A tryptophan on a beta strand, flanked by helices bearing more aromatic side chains, marks the site we are studying on a bacterial EthD family reductase.

The target's sequence: MVKIVWLLKKADHLTDEQFKNWWLESHVPVARTAPGLRKYVVNFGRPDSFAGKPTFDCEWDGVAEQWFESDEALNAAYSRQVSSEIRADTMAHVARLERLIVEELEIPII

The starting design, a 64-residue minibinder: MTEEEAKKEFEEIYELYKDVKNPDEQERLFKEEFVKRFGRNNPDAFAKFDKFLQENGVQLFFDI

The two are predicted to dock like this:
């Protein structure tokens, strides 16, 4: 099982609502069908209100988490010819992407 | 822009960054230069550029 984390900055012309609607309504229906994908979690940034003070300095607007069967499955999913159209649609809605392949360690809470 | 003009732009972008050693930096530079020349909201052109890069041995590895 391989986990990848994506950090997203929405395209400048989008509102937060437009970005969320695009991701959930346009992108997810296609992205969730990726071969070898086992789990997919979408995270939207929200206002930080620690100690009653909002902080809005976070550069990132969203986080995607994806679990694939293997490194081979991950590479195969992104190398398919149909992925060019998916990447093109992503380029139109996401100004910046960063990725991290992670070692996931779950810490038990007592 | 004609198909021949677009292909010339794709070739120019490829020549600019084909020798960048870090694959993540190379991908970023290809994407940034594409946006500069074709705009961000040009999905048909980007899909063709992505296929052009694949044909020249460059695989883009992003999709959320």
């Amino acid at each position: 099982m391989v986990k990848i984390v994506w950090l997203l900055k929405k395209a400048d012309h989008l509102t937060d609502e437009q970005f969320k609607n695009w991701w959930l309504e346009s992108h997810v229906p296609v992205a969730r069908t990726a071969p070898g994908l086992r789990k997919y979690v979408v995270n939207f940034g929200r206002p930080d209100s620690f100690a009653g003070k909002p902080t809005f300095d976070c550069e990132w607007d969203g986080v995607a988490e994806q679990w694939f069967e293997s490194d081979e499955a991950l590479n195969a999913a992104y190398s398919r010819q149909v992925s060019s159209e998916i990447r093109a649609d992503t380029m139109a809605h996401v100004a910046r992407l960063e990725r991290l392949i992670v070692e996931e360690l779950e810490i038990p809470i007592i | 822009m004609t198909e021949e003009e677009a292909k010339k732009e794709f070739e120019e972008i490829y020549e600019l960054y084909k020798d960048v050693k870090n694959p993540d930096e190379q991908e970023r530079l290809f994407k940034e230069e594409f946006v500069k020349r074709f705009g961000r909201n040009n999905p048909d052109a980007f899909a063709k550029f992505d296929k052009f890069l694949q044909e020249n041995g460059v695989q883009l590895f992003f999709d959320i």

Every structure and outcome here reflects how a computational model sees the interface, and none comes from a laboratory measurement.

That tryptophan is the target's W6. The binder's tail reaches it, while binder helix 3 lies along the target helix carrying S84, R87 and M91. Each variant makes three swaps in the working design, the best one so far. Swapped residues always belong to the binder, and the partners they touch belong to the target.

What does A47->V/F61->M/F62->I do? A47 in helix 3 grazes S84, E85 and A88; in the tail, F61 rests on Y78 and F62 on W6, R87, T90, M91 and L97.

Result: The variant comes out far ahead in the prediction and becomes the working design. V47 settles against S84 and E85, while M61 makes only glancing contacts and I62 shifts to V82. Valine may fill a gap between the helices, but with the tail losing contacts, the size of the gain is hard to explain.

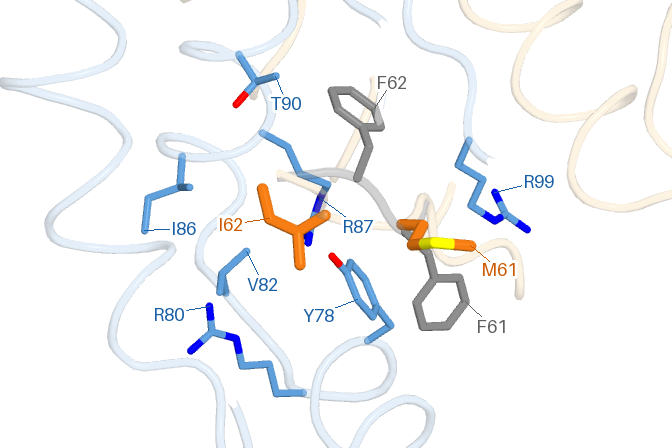
F62->I and F61->M near target Y78, V82 and R87, with the old binder laid onto the new pose, old side chains gray, new ones orange and target residues blue. Only one of the repeated predictions is pictured each time, with dashes for its possible hydrogen bonds; some don't hold up in repeat predictions, and the text doesn't count them.

How about K31->H/N41->S/D50->T? K31 in helix 2 leans on M91, loop residue N41 on H13, and D50 in helix 3 hydrogen-bonds to S84 and forms a salt bridge with R87.

Result: The predicted effect is strongly negative, and the binder cannot be placed reliably. Removing the charge that pairs with R87 is one plausible cause.

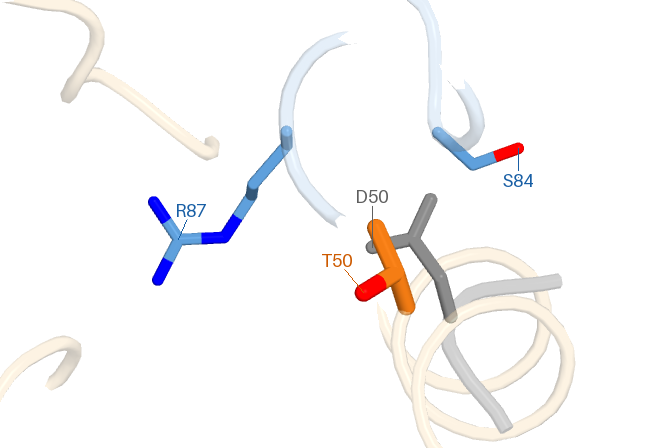
D50->T beside target S84 and R87.

What follows from N41->S/M61->P/I64->A? N41 touches H13, M61 skims Y78, R87 and R99, and the terminal I64 sits in a pocket of L8, W23, H27 and L97.

Result: The modelled interface deteriorates sharply. The alanine keeps a backbone hydrogen bond to H27 but nestles only against W6, and binder R40 loses several contacts. A methyl group probably underfills this hydrophobic pocket.

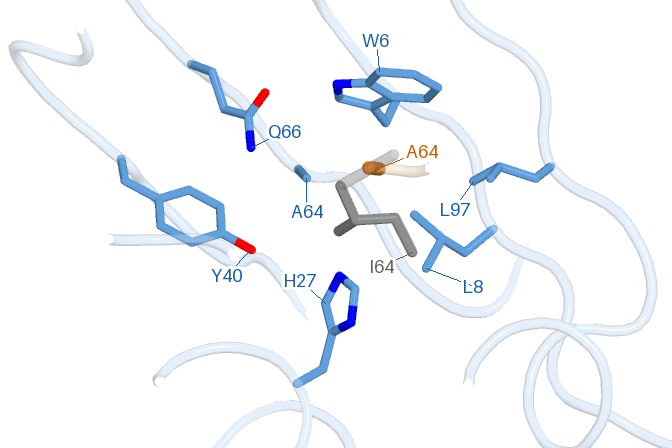
I64->A among target W6, L8, H27 and L97.

Where does D24->N/Q59->F/D63->I lead? D24 in helix 2 pairs with R99; in the tail, Q59 hydrogen-bonds to Q81 and D63 brushes W6, H27, Y78 and L97.

Result: It is predicted to destabilize the complex greatly. I63 meets H27, but N24 and F59 give up the salt bridge and hydrogen bond. Those losses may dominate, even though binder E27 now pairs with R99.

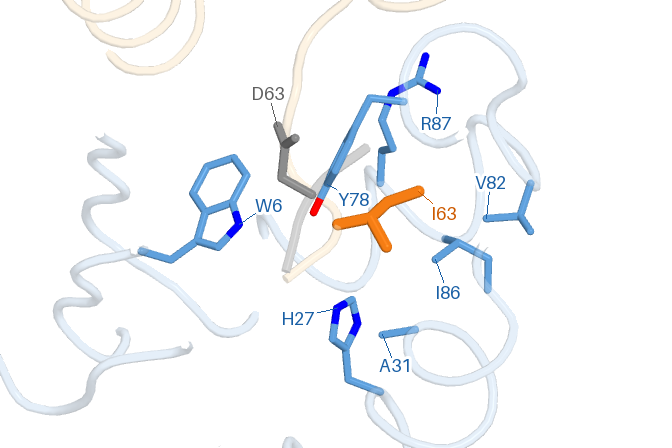
D63->I near target W6, H27 and Y78.

What would you expect of P43->V/M61->L/I62->F? P43 in helix 3 lies on A88, M61 is loosely engaged, and I62 touches V82.

Result: This variant comes out behind in the prediction. V43 and L61 only graze the target, and F62 finds no lasting partner, suggesting that a ring here needs suitable neighbors to seat it.

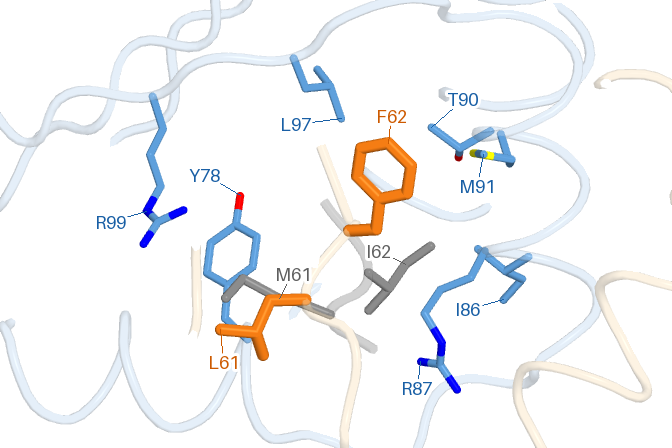
I62->F and M61->L near target Y78, R87 and M91.

How does V35->M/L60->Y/I64->A fare? V35 in helix 2 just reaches M91, tail residue L60 just reaches R87, and I64 occupies the pocket.

Result: It is computed to be highly unfavorable. M35 and Y60 press closer to M91 and R87, but the alanine trades the isoleucine's packing for W6 alone, and binder K31 and R40 shed contacts. The added packing apparently cannot cover those losses.

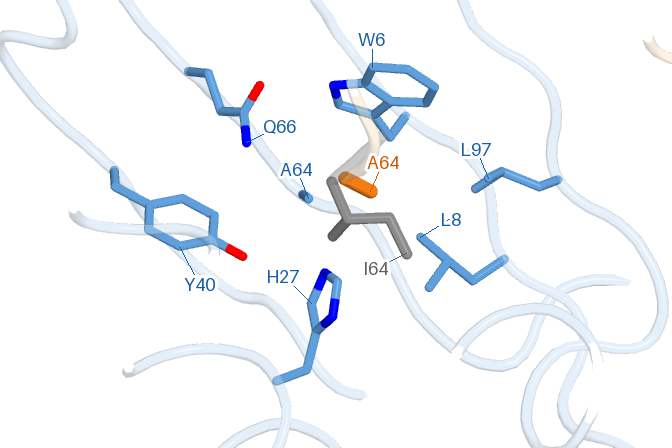
I64->A with target W6, Y40 and Q66.

And P43->I/D63->Q/I64->A? It replaces the proline on A88, the loosely held aspartate and the pocket isoleucine.

Result: The prediction puts it far behind. I43 stays on A88, Q63 remains loose, and the alanine reaches W6 and L8 but not W23 or L97. An underfilled pocket is again a likely contributor.

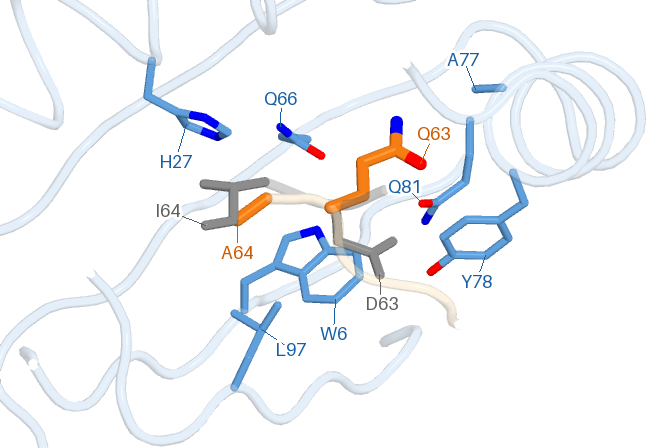
I64->A and D63->Q near target W6, H27 and Y78.

What happens with V35->M/Q54->T/L60->E? All three touch lightly: V35 at M91, Q54 of helix 3 at S84 and R87, and L60 at R87.

Result: The modelled interface deteriorates badly, leaving no trustworthy pose. The faint original contacts do not explain so large an effect.

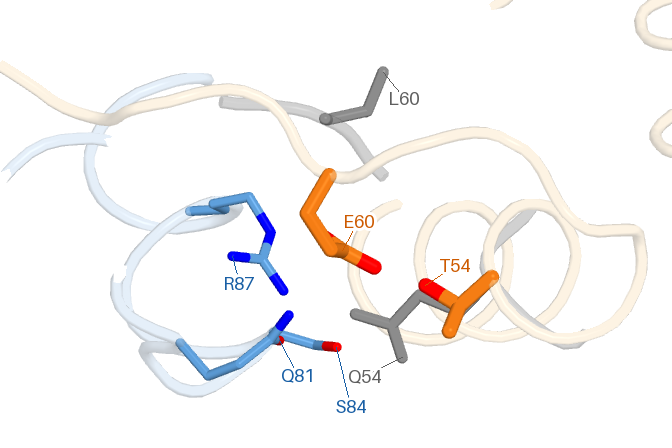
L60->E and Q54->T near target Q81, S84 and R87, with the variant laid onto the earlier design's pose.

What of R40->E/L60->M/D63->P? Loop residue R40 lies against A11, M91, A92 and A95 and hydrogen-bonds to the backbone of M91, V94 and A95, whereas L60 and D63 touch little.

Result: The predicted effect is large and negative. M60 gains a backbone hydrogen bond to R87 and P63 meets W6, T90 and L97, but binder I64 loses part of its hold. E40 lacks arginine's hydrogen-bond donors and sits near the target's D12, which probably repels it.

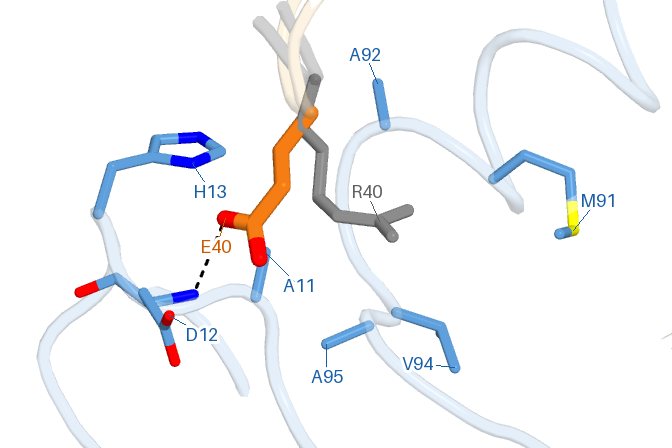
R40->E near target D12, M91, V94 and A95.

Which way does D24->S/N41->L/Q54->F go? D24 pairs with R99, N41 rests on H13, and Q54 skims S84 and R87.

Result: It is computed to be unfavorable. L41 keeps H13, but neither S24 nor F54 holds on to the target. The missing salt bridge may be the cost.

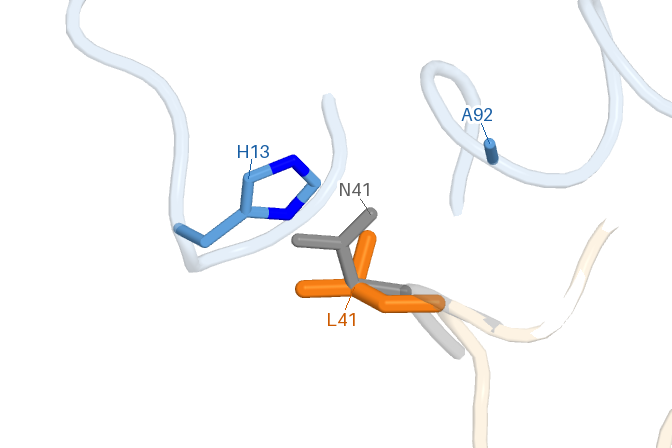
N41->L beside target H13 and A92.

What does K31->T/M61->F/I64->F bring? K31 lies on M91, M61 hovers by Y78, and I64 is in the pocket.

Result: It is predicted to destabilize the complex. Yet T31 keeps M91, F61 rests on Y78, and F64 spreads across the pocket, adding W6, W22 and T90 among others. The contacts offer no clear explanation, and more of them need not mean a better fit.

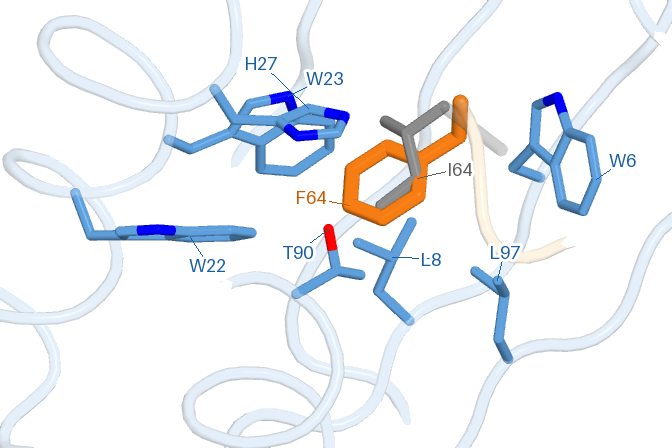
I64->F among target W6, W22, W23 and H27.

How would you call D24->T/K31->M/I64->L? The old residues supply the R99 salt bridge, a contact with M91 and the pocket packing.

Result: The variant comes out far behind in the prediction. M31 and L64 largely preserve the old contacts, while T24 cedes R99 to binder E27, and binder R40, N41 and K51 lose packing. These scattered changes may add up.

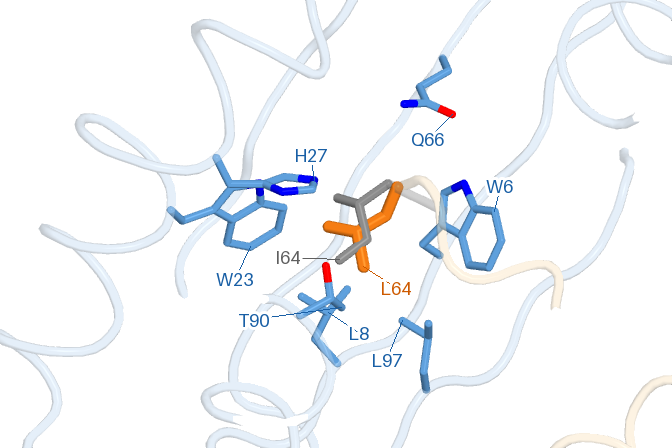
I64->L among target W6, L8, W23 and L97.

What about K31->M/R40->M/I64->R? K31 touches M91, R40 bonds to the target backbone nearby, and I64 lies among L8, W23 and L97.

Result: It is computed to be very unfavorable, with no dependable placement. Methionine cannot reproduce arginine's hydrogen bonds, and a charge probably suits the greasy pocket poorly.

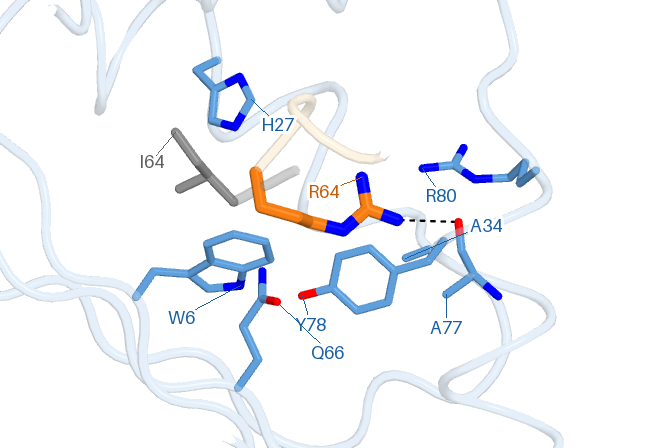
I64->R near target W6, H27 and Q66.

Where does D44->E/I62->F/D63->L land? D44 in helix 3 has no regular partner, I62 touches V82, and D63 brushes W6, H27, Y78 and L97.

Result: The modelled interface improves, and this becomes the working design. F62 returns to W6, R87, T90, M91 and L97. L63 tucks against A77, Y78, S83 and I86 with a backbone hydrogen bond to Q66, while E44 stays unengaged. Since I62->F found no partner in an earlier variant, leucine may help seat the ring, though neither swap is tested alone.

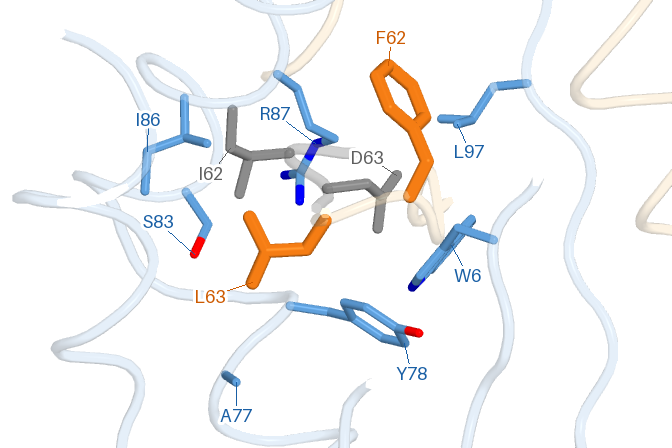
D63->L and I62->F among target W6, Y78, I86 and L97.

What comes of P43->A/F62->V/L63->V? P43 lies on A88, F62 spans W6 to M91, and L63 sits by Y78 and I86.

Result: The predicted effect is heavily negative. A43 loosens from A88, V62 moves to V82, and V63 shifts to T90 and L97. The valines seem too short to hold the previous arrangement.

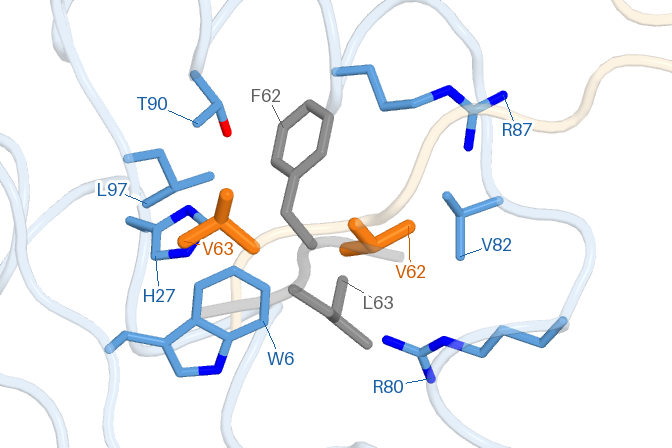
L63->V and F62->V near target V82, T90 and L97.

How does F46->A/D50->Q/F62->E turn out? F46 in helix 3 covers R87, A88 and M91, D50 engages S84 and R87, and F62 lies against W6 and its neighbors.

Result: It is predicted to destabilize the complex severely, and no convincing pose emerges. Losing two rings and a salt bridge together probably removes too much support.

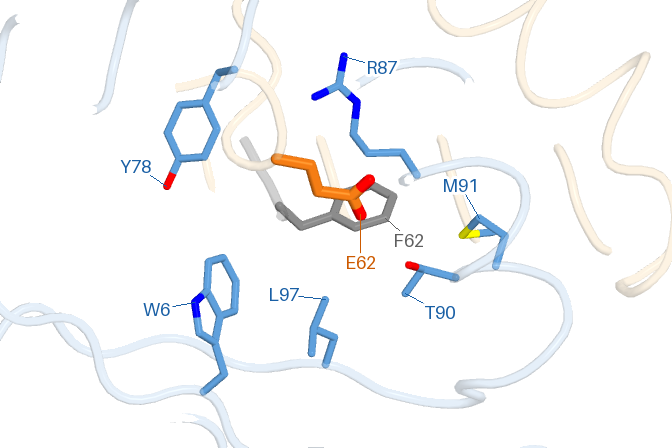
F62->E near target W6, M91 and L97, with the variant laid onto the earlier design's pose.

What is your guess for D50->E/L63->Y/I64->L? D50 holds S84 and R87, L63 adjoins Y78 and I86, and I64 now contacts W6, L8, W22, H27, T90 and L97.

Result: The modelled interface deteriorates greatly. E50 keeps its partners, L64 stays in the pocket, and Y63 adds hydrogen bonds to R80 and S83. However, binder F62 loses R87 and T90, both now touched by the tyrosine, which may be crowding it out.

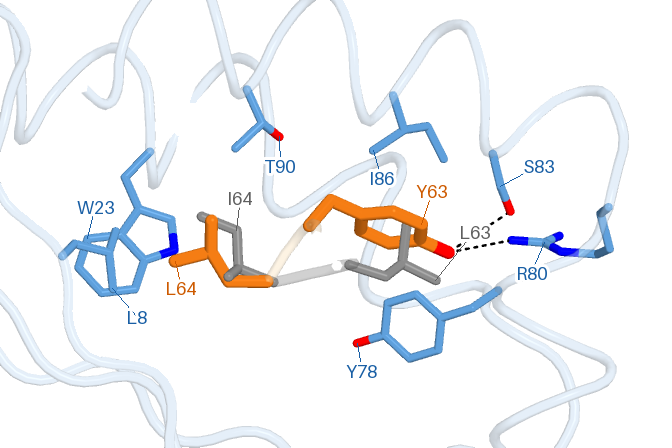
I64->L and L63->Y among target L8, W23, Y78 and S83.

And what does P43->A/Q59->K/I64->A do? P43 rests on A88, Q59 lies against Y78 and S79 and hydrogen-bonds to the Y78 backbone, and I64 fills the pocket.

Result: It falls far behind in the prediction. A43 only grazes A88, K59 bonds to the S79 backbone, and the terminal alanine has just a backbone hydrogen bond to Q66. Binder F62 leaves W6, T90 and M91 for H27 and V30, suggesting that the tail rearranges around a vacant pocket.

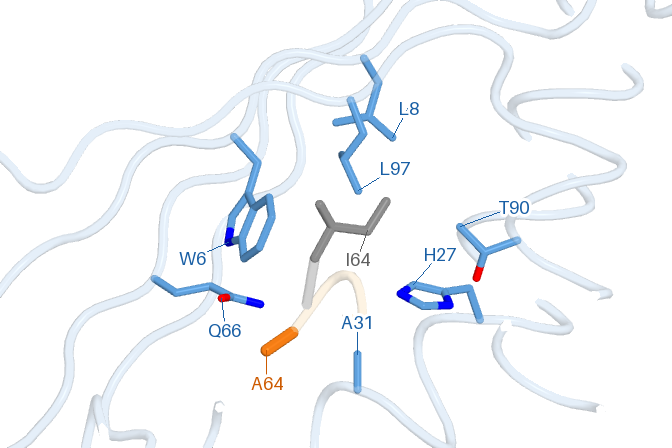
I64->A near target W6, H27 and Q66.

The best design overall is therefore the start with D44->E/A47->V/F61->M/D63->L, its F62 having been swapped out and restored. It comes out far ahead of the start in the prediction, with a confidently modelled interface.

Its sequence: MTEEEAKKEFEEIYELYKDVKNPDEQERLFKEEFVKRFGRNNPEAFVKFDKFLQENGVQLMFLI

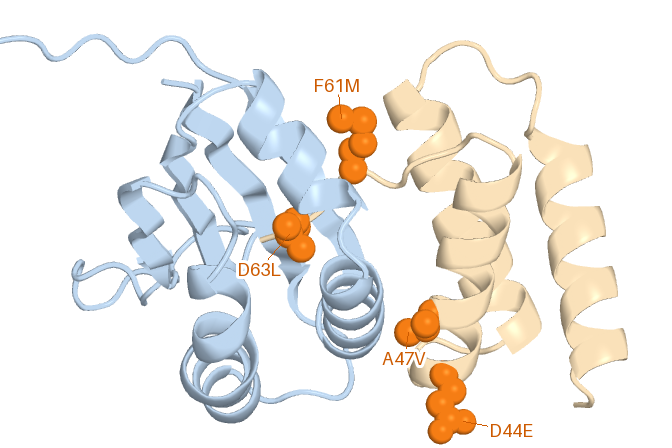
The whole final complex, with the target pale blue, the binder pale orange and side chains that differ from the start as orange spheres.

So what does this target want? Because the swaps come in groups, each preference is an inference. The predictions favor a hydrophobic binder tail: isoleucine at 64 in the pocket of target W6, L8 and H27, leucine at 63 against Y78 and I86, and, alongside that leucine, phenylalanine at 62 reaching W6 and M91. Along the target helix from S84 to M91, they favor nonpolar packing from binder P43, F46 and V47, with D50 facing target R87. Farther out, they favor binder R40 donating hydrogen bonds to the target backbone and binder D24 pairing with target R99.

The predictions argue against alanine or arginine at 64, and even leucine and phenylalanine there appear only in variants that fall behind. They also discourage an acid at 40 or 62, valine or tyrosine in place of L63, and neutralizing D24 or D50. Extra contacts elsewhere are not predicted to make up for disturbing these anchors.